The target is the surface-adhesin protein E-like domain-containing protein from a Betaproteobacteria bacterium.

Target sequence: MRKLILLGLFAAMPVWADWSFIAKTEAFNLYGEANTKRKTGNTVRLWSMADYNAVQSIRLPPPLLWTNYQSMRELKEFDCATRQHRSVKTLLFAGRLAKGEPLYGFESAGAFAPVAAAPLDEAQFQYACK

Starting nanobody, with each chain numbered sequentially as shown: QVQLQESGGGLVQAGGSLRLSCAASGGTLSNSTMGWFRQAPGKEREFVAASNPIIGSTYYADSVRGRFTISRDNAKNTVYLEMNSLKPEDTAVYYCAANWPSFSGATTPGEYQFWGQGTQVTVSS

Predicted structure:
């Protein structure tokens, strides 16, 4: 039961400085969307955006099949007390910087799991929980 | 719906090698996070290896690092686990698992949406 979620409300949002650099890889820059950060107790909910240097390809279910994208947003929850996280939602975008309407979305049913001891996972946790 | 089928299990002597395969149907795995897990009798399912092509990372349990290699063949819609220098403690049912694209390492069973049926690996001393 996965559904594509339309984000029409965000198409008209005012421009402001809402992205903070988290990390760089060979393939993309990762940014946190600071204005979407929400804390409830020890849990932080945060959108992040990967802005790819080159076009990426993914095979989606029909009718989309092979689809090109160049940026991606992910909504994650972090438990800052226990160093756990989970994926909630992922959105793909045709162009850079997550502009326009998403091409496709995934809603995850992922359970909380320990933050991996790897640079990108650690950088995201430090950004969310500091 | 994505369905996963493992193959390549069997009986092998300690120090030997084995290659497990995981074929997908009903969808493609080319950008999905893929993991291998194993379960010995009376034990919980434990992490073995994972590949996240979105972030370009691979992850291995400490007990298998340097001995096992996860790889992909997208043309065949198949993921492999190359197992070298096998030990009796590697004896288990091995499961392939897959999830949607994510920025996260996925080293626990609860992070995976799709599971195979398992293949038995037995390492004799």
């Amino acid at each position: 039961m996965r559904k594509l979620i339309l984000l029409g409300l965000f198409a008209a949002m005012p421009v402001w400085a809402d992205w903070s650099f988290i990390a760089k890889t060979e393939a993309f820059n990762l940014y946190g969307e600071a204005n979407t950060k929400r804390k409830t107790g020890n849990t932080v909910r945060l959108w992040s955006m990967a802005d790819y240097n080159a076009v990426q390809s993914i095979r989606l279910p029909p009718p989309l099949l092979w689809t090109n994208y160049q940026s991606m947003r992910e909504l994650k929850e972090f438990d800052c007390a226990t160093r756990q996280h989970r994926s909630v939602k992922t959105l793909l975008f045709a162009g850079r910087l997550a502009k326009g309407e998403p091409l496709y979305g995934f809603e995850s049913a992922g359970a909380f799991a320990p933050v991996a001891a790897a640079p990108l996972d650690e950088a995201q946790f430090q950004y969310a929980c500091k | 719906q994505v369905q996963l089928q493992e193959s390549g299990g069997g009986l092998v002597q300690a120090g030997g090698s084995l290659r497990l395969s995981c074929a997908a149907s009903g969808g493609t795995l080319s950008n999905s996070t893929m993991g291998w897990f194993r379960q010995a009798p009376g034990k919980e399912r434990e992490f073995v290896a994972a590949s996240n092509p979105i972030i370009g990372s691979t992850y291995y349990a400490d007990s298998v690092r340097g001995r096992f290699t996860i790889s992909r063949d997208n043309a065949k819609n198949t993921v492999y686990l190359e197992m070298n220098s096998l030990k009796p403690e590697d004896t288990a049912v091995y499961y392939c698992a897959a999830n949607w694209p994510s920025f996260s390492g996925a080293t626990t069973p609860g992070e995976y949406q799709f599971w195979g049926q398992g293949t038995q690996v037995t390492v004799s001393s």

All structures and binding outcomes described here are computed predictions rather than measurements.

## Trial 1: I54K

For the I54K variant, predicted binding affinity declines. In the binder's CDR2, I54 rests against target M72, and its backbone hydrogen-bonds to target Y52. Lysine may be unwelcome because it brings a charge to this nonpolar contact, though the variant has no reliable modelled pose to confirm that.

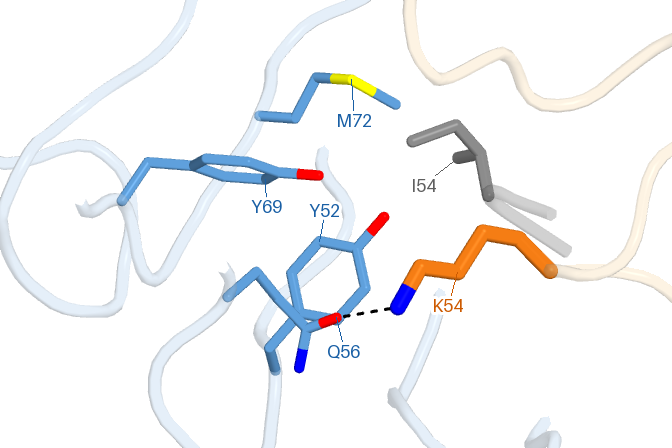
I54K, with the old side chain in gray, the new one in orange, and target Y52, Q56, Y69 and M72 in blue. Only one of the repeated predictions is pictured each time, with dashes for its possible hydrogen bonds; the text counts only contacts that most of the models share.

## Trial 2: S30A

The S30A variant's predicted affinity stays about level with that of the best design so far. In CDR1, alanine gives up serine's contact with target W66, and neighboring N31 loses its hydrogen bond to the backbone of target S57. A new hydrogen bond between binder E111 and target H85 may compensate. The mutation is not kept.

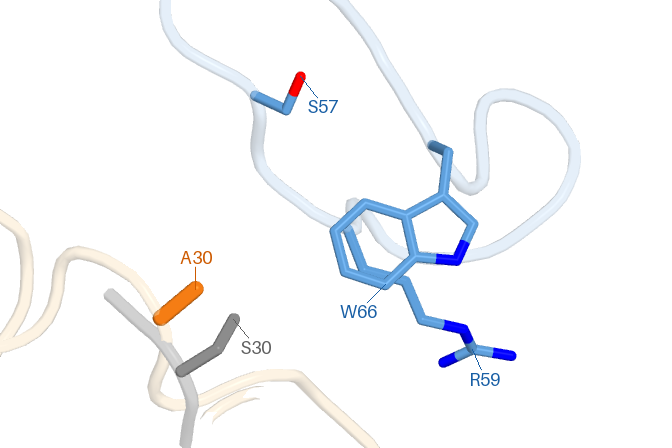
S30A near target S57, R59 and W66.

## Trial 3: Y59V and G110D

Carrying Y59V and G110D, the binder is expected to attach less firmly. Y59 in CDR2 only grazes target A116, A118 and D121, while G110 in CDR3 shares a backbone-to-backbone hydrogen bond with target A111. Aspartate could disturb that pairing, but the variant's placement is uncertain and the two effects cannot be separated.

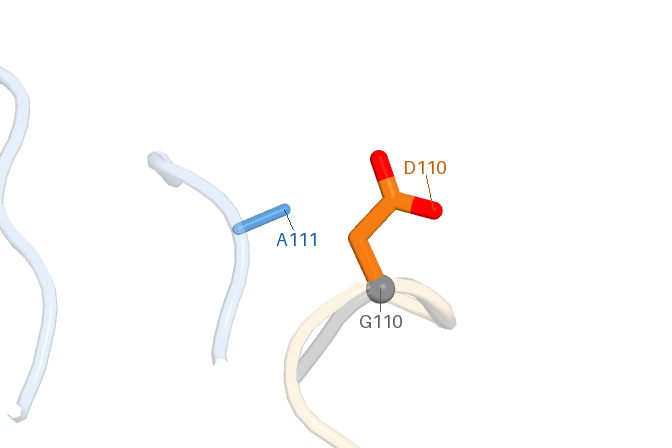
G110D beside target A111, with the variant laid onto the earlier design's pose.

## Trial 4: I54L

With I54L, the binder's predicted hold on the target loosens. Leucine is as large and nonpolar as isoleucine but branches farther from the backbone, so shape may matter beside target M72. No dependable pose emerges to show how.

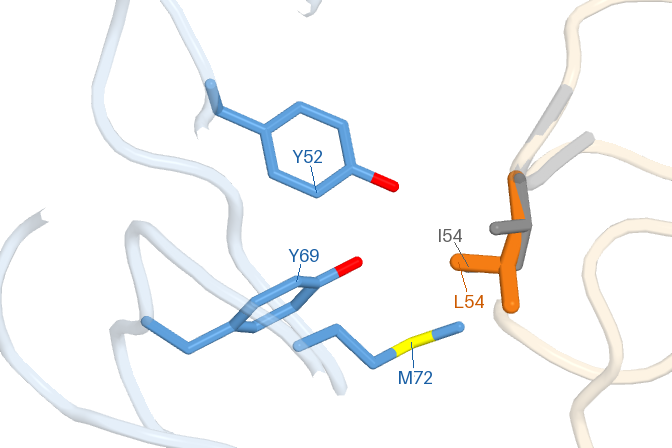
I54L overlaid on the earlier pose, near target Y52, Y69 and M72.

## Trial 5: Y59R

Computed affinity falls for the Y59R variant. Arginine might seem a natural partner for nearby target D121, but the variant cannot be placed with confidence, so there is no evidence of a salt bridge. The original tyrosine's faint contacts do not explain the loss.

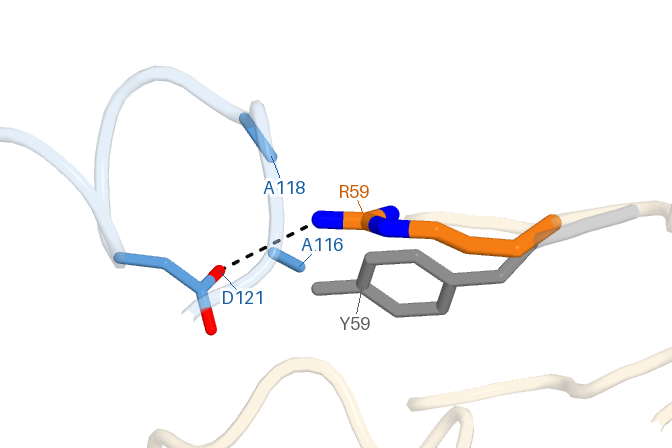
Y59R near target A116, A118 and D121.

## Trial 6: T28S and S104G

The affinity of the variant with T28S and S104G is predicted to sink below that of the best design so far. T28 in CDR1 leans on target R59, and S104 in CDR3 hydrogen-bonds to target K76. The mutations remove a methyl group from the first and the whole side chain from the second. Either loss could matter, and the new contacts are uncertain.

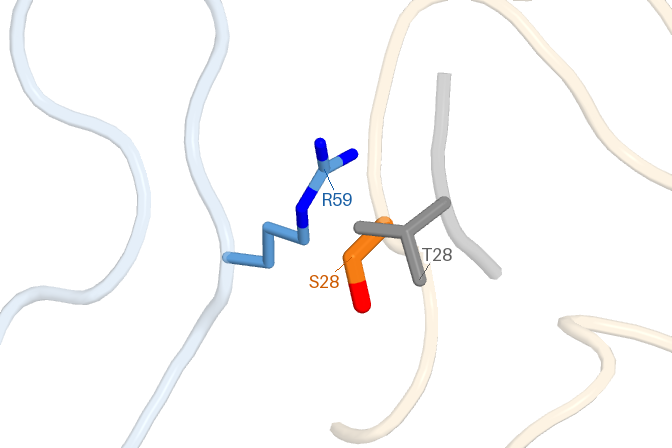
T28S beside target R59.

## Trial 7: S104T and G110P

Carrying S104T and G110P, the binder is predicted to attach more weakly. Threonine keeps a hydroxyl but adds bulk near target K76. Proline restricts the backbone and lacks an amide hydrogen, which could upset the pairing with target A111. Without a trustworthy pose, both explanations remain conjecture.

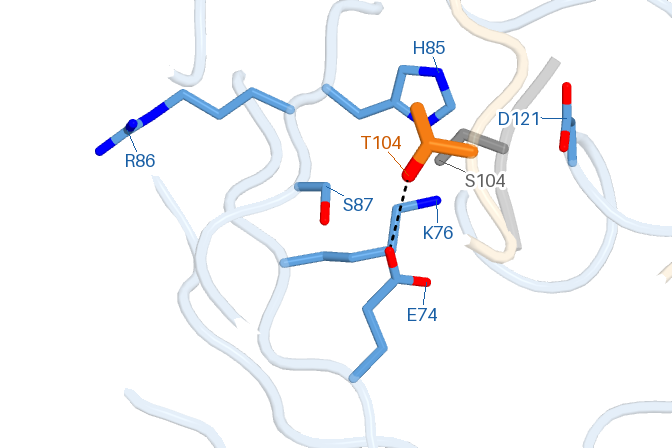
S104T among target E74, K76, H85, S87 and D121.

## Trial 8: F103A

With F103A, the modelled hold on the target weakens. F103 in CDR3 nestles among target L30, S48, A50, M72 and E74, while its backbone hydrogen-bonds to target E74 and Q124. The variant yields no reliable pose, but alanine plausibly leaves this largely nonpolar pocket underfilled. The starting nanobody remains the best design so far.

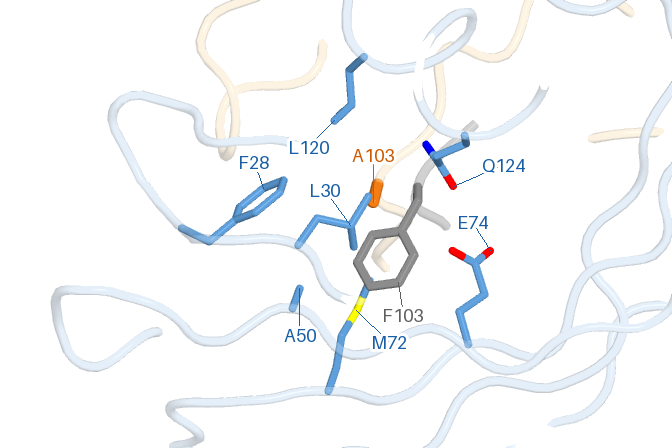
F103A among target F28, L30, A50, M72, E74 and Q124.

## Trial 9: F103L

For the F103L variant, predicted affinity improves. Leucine keeps the backbone hydrogen bonds and the packing against target L30, A50, M72 and E74, while trading target S48 for F28. The pocket seems to need hydrophobic bulk, and a branched side chain may fit it better than a flat ring. F103L is carried forward.

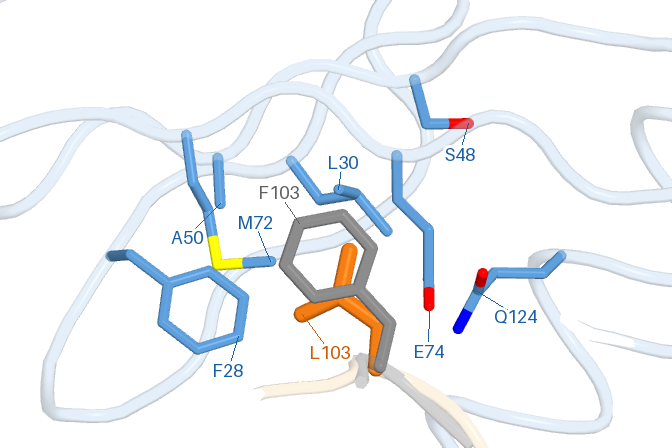
F103L surrounded by target F28, L30, S48, A50, M72 and E74.

## Trial 10: W100P and S104E

With W100P and S104E, computed affinity sinks far below that of the best design so far. W100 in CDR3 lies against target P61 and F106, offering a broad surface that proline cannot match. Glutamate could in principle pair with target K76, the partner of binder S104, but target E74 is nearby and could repel it. The pose is unresolved, and neither mutation can be singled out.

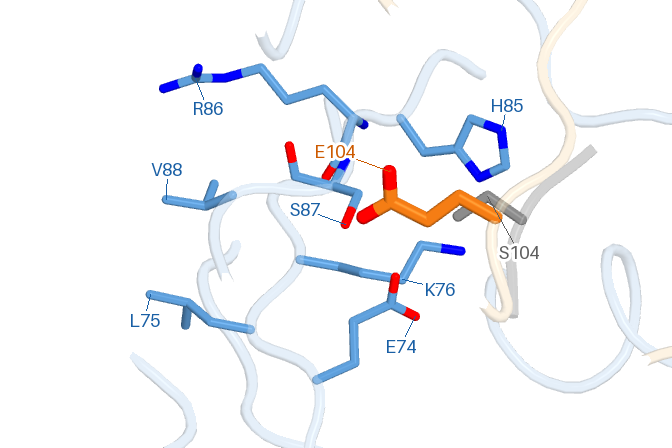
S104E overlaid on the earlier pose, near target E74, K76, H85 and S87.

## Trial 11: I54W and S104Y

Carrying I54W and S104Y, the binder is expected to attach far less firmly. In the best design so far, I54 only brushes target F28, Y52 and Y69, while S104 still bonds to target K76. Large aromatic rings may crowd either site, since light contact need not mean spare room. The variant has no convincing pose in which to check this.

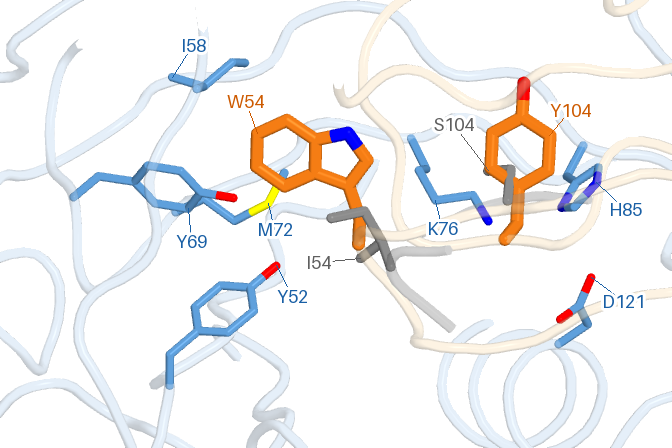
I54W and S104Y with target Y52, Y69, M72, K76, H85 and D121.

## Trial 12: I54L and P101L

With I54L and P101L, the predicted hold is essentially unchanged. In CDR3, P101 sits against target I58 and F106 and makes a backbone hydrogen bond to target T90, whereas leucine only skims these residues. The pose shifts, the backbone of binder L54 bonds to target Y52, and binder S30 bonds to the backbone of target R59. Binder E111 also approaches the like-charged target D121. Gains and losses appear to cancel, and neither mutation is kept.

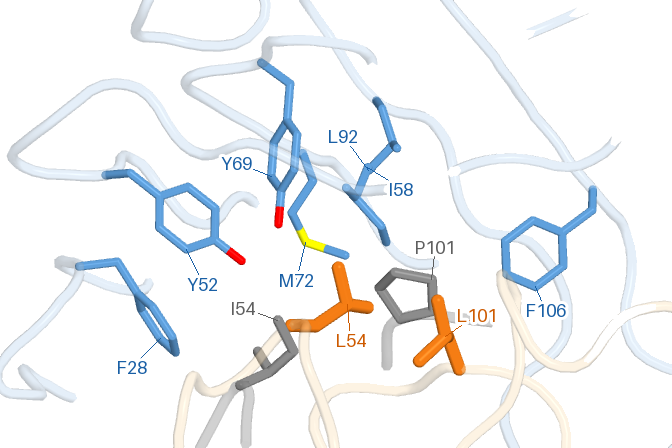
P101L and I54L with target Y52, I58, Y69, M72 and F106.

## Trial 13: I54L and G105H

For the variant with I54L and G105H, predicted affinity improves greatly. In CDR3, G105 offers only a backbone hydrogen bond to target D121. Histidine keeps it, adds a side-chain hydrogen bond to the same aspartate, and settles against target A118 and D121.

The pose shifts here too. Binder L54 bonds through its backbone to target Y52 and meets target Y69, binder S30 bonds to the backbone of target R59, and binder L103 stops packing against target E74. Since I54L brings no gain in its earlier trials, histidine is the likelier contributor, but it is not tested alone. Both mutations are carried forward.

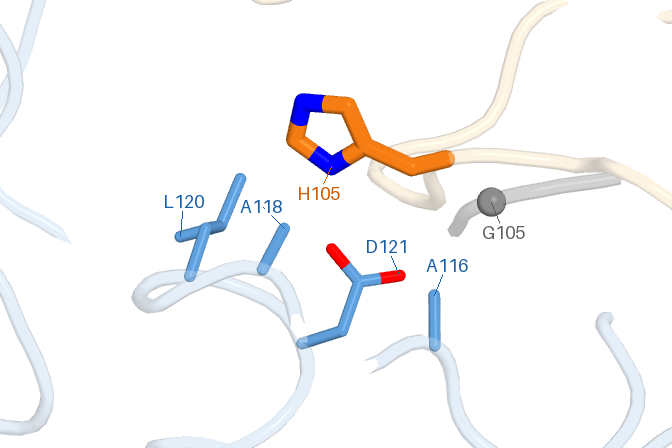
G105H beside target A116, A118, L120 and D121.

## Trial 14: G27S and L103F

The predicted affinity of the variant with G27S and L103F drops far below that of the best design so far. In CDR1, serine makes fuller contact with target P61 than glycine does. At binder position 103, phenylalanine picks up packing against target L30, A50 and E74, but loses target F28 and a backbone hydrogen bond to target K76. Binder L54 also moves from target Y69 to M72.

The result agrees with the earlier preference for leucine, although G27S may share responsibility. Added contacts evidently do not guarantee a better fit, and neither mutation is kept.

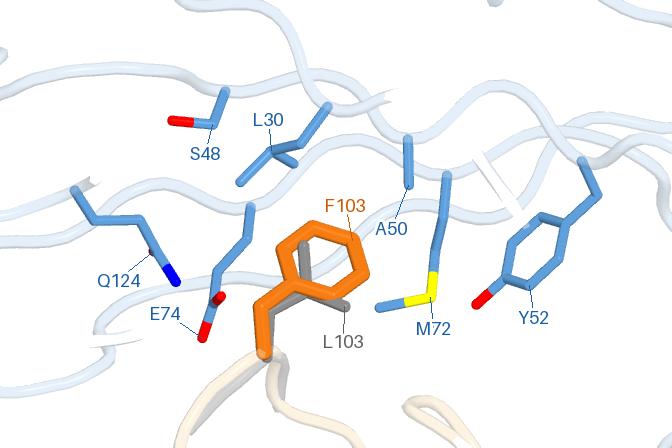
L103F among target L30, A50, M72, E74 and Q124.

## Trial 15: L54V and S102R

Carrying L54V and S102R, the binder is predicted to attach more firmly. Valine keeps the backbone hydrogen bond to target Y52 and exchanges target Y69 for M72. It branches close to the backbone like the original isoleucine, which may suit this spot.

In CDR3, arginine gives up serine's hydrogen bond to target E74 and lies against target S87, with no salt bridge seen. Binder L103 regains packing against target A50 and E74 while losing its backbone bond to target K76. Better packing may explain the gain, but neither mutation can take sole credit. Both are kept.

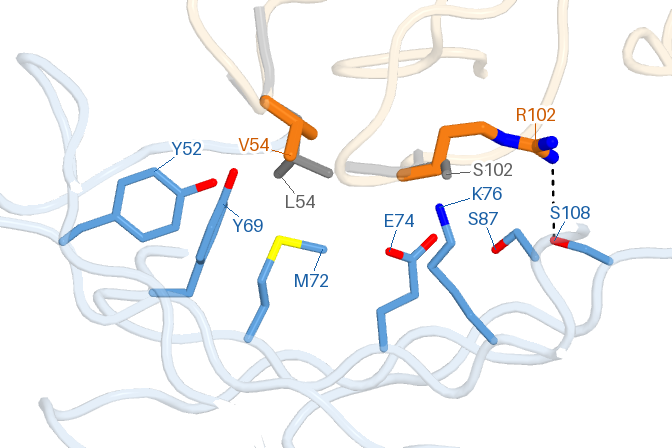
L54V and S102R with target Y52, Y69, M72, E74, K76 and S87.

## The resulting design

The best design overall carries I54V, S102R, F103L and G105H. Its interface is modelled with confidence, and its predicted binding is far stronger than that of the starting nanobody.

Final sequence: QVQLQESGGGLVQAGGSLRLSCAASGGTLSNSTMGWFRQAPGKEREFVAASNPVIGSTYYADSVRGRFTISRDNAKNTVYLEMNSLKPEDTAVYYCAANWPRLSHATTPGEYQFWGQGTQVTVSS

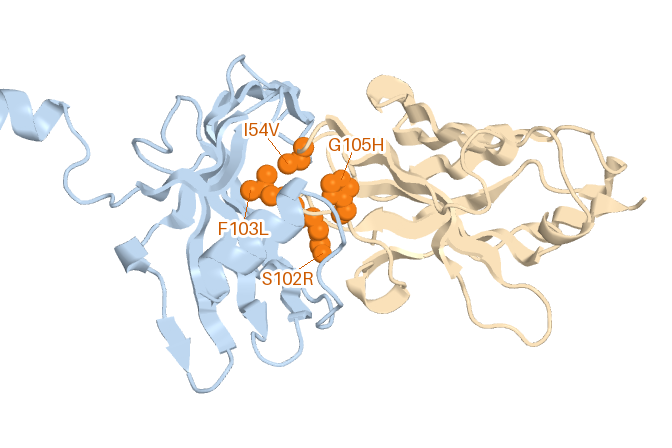
The whole final complex, with the target in pale blue, the binder in pale orange, and side chains that differ from the start as orange spheres.

## What the predictions favor

The predictions favor an interface centered on CDR3. At binder position 103, leucine suits the pocket around target F28, A50 and M72 better than phenylalanine, which in turn does better than alanine. On the evidence of paired mutations, they also favor histidine at 105 to hydrogen-bond with target D121, arginine at 102 against target S87, and a compact nonpolar residue at 54 beside target M72.

Around this core, the favored design retains binder W100 and P101 against target F106, a small serine at 104, and glycine at 110 paired with the backbone of target A111. Its polar CDR1 residues T28, S30 and N31 hydrogen-bond to the target backbone at S57 and R59.

The predictions argue against lysine at binder position 54, arginine at 59 and an underfilled pocket at 103. More tentatively, because these changes appear only in pairs, they also disfavor tryptophan at 54 and the replacements tried for binder W100, S104 and G110.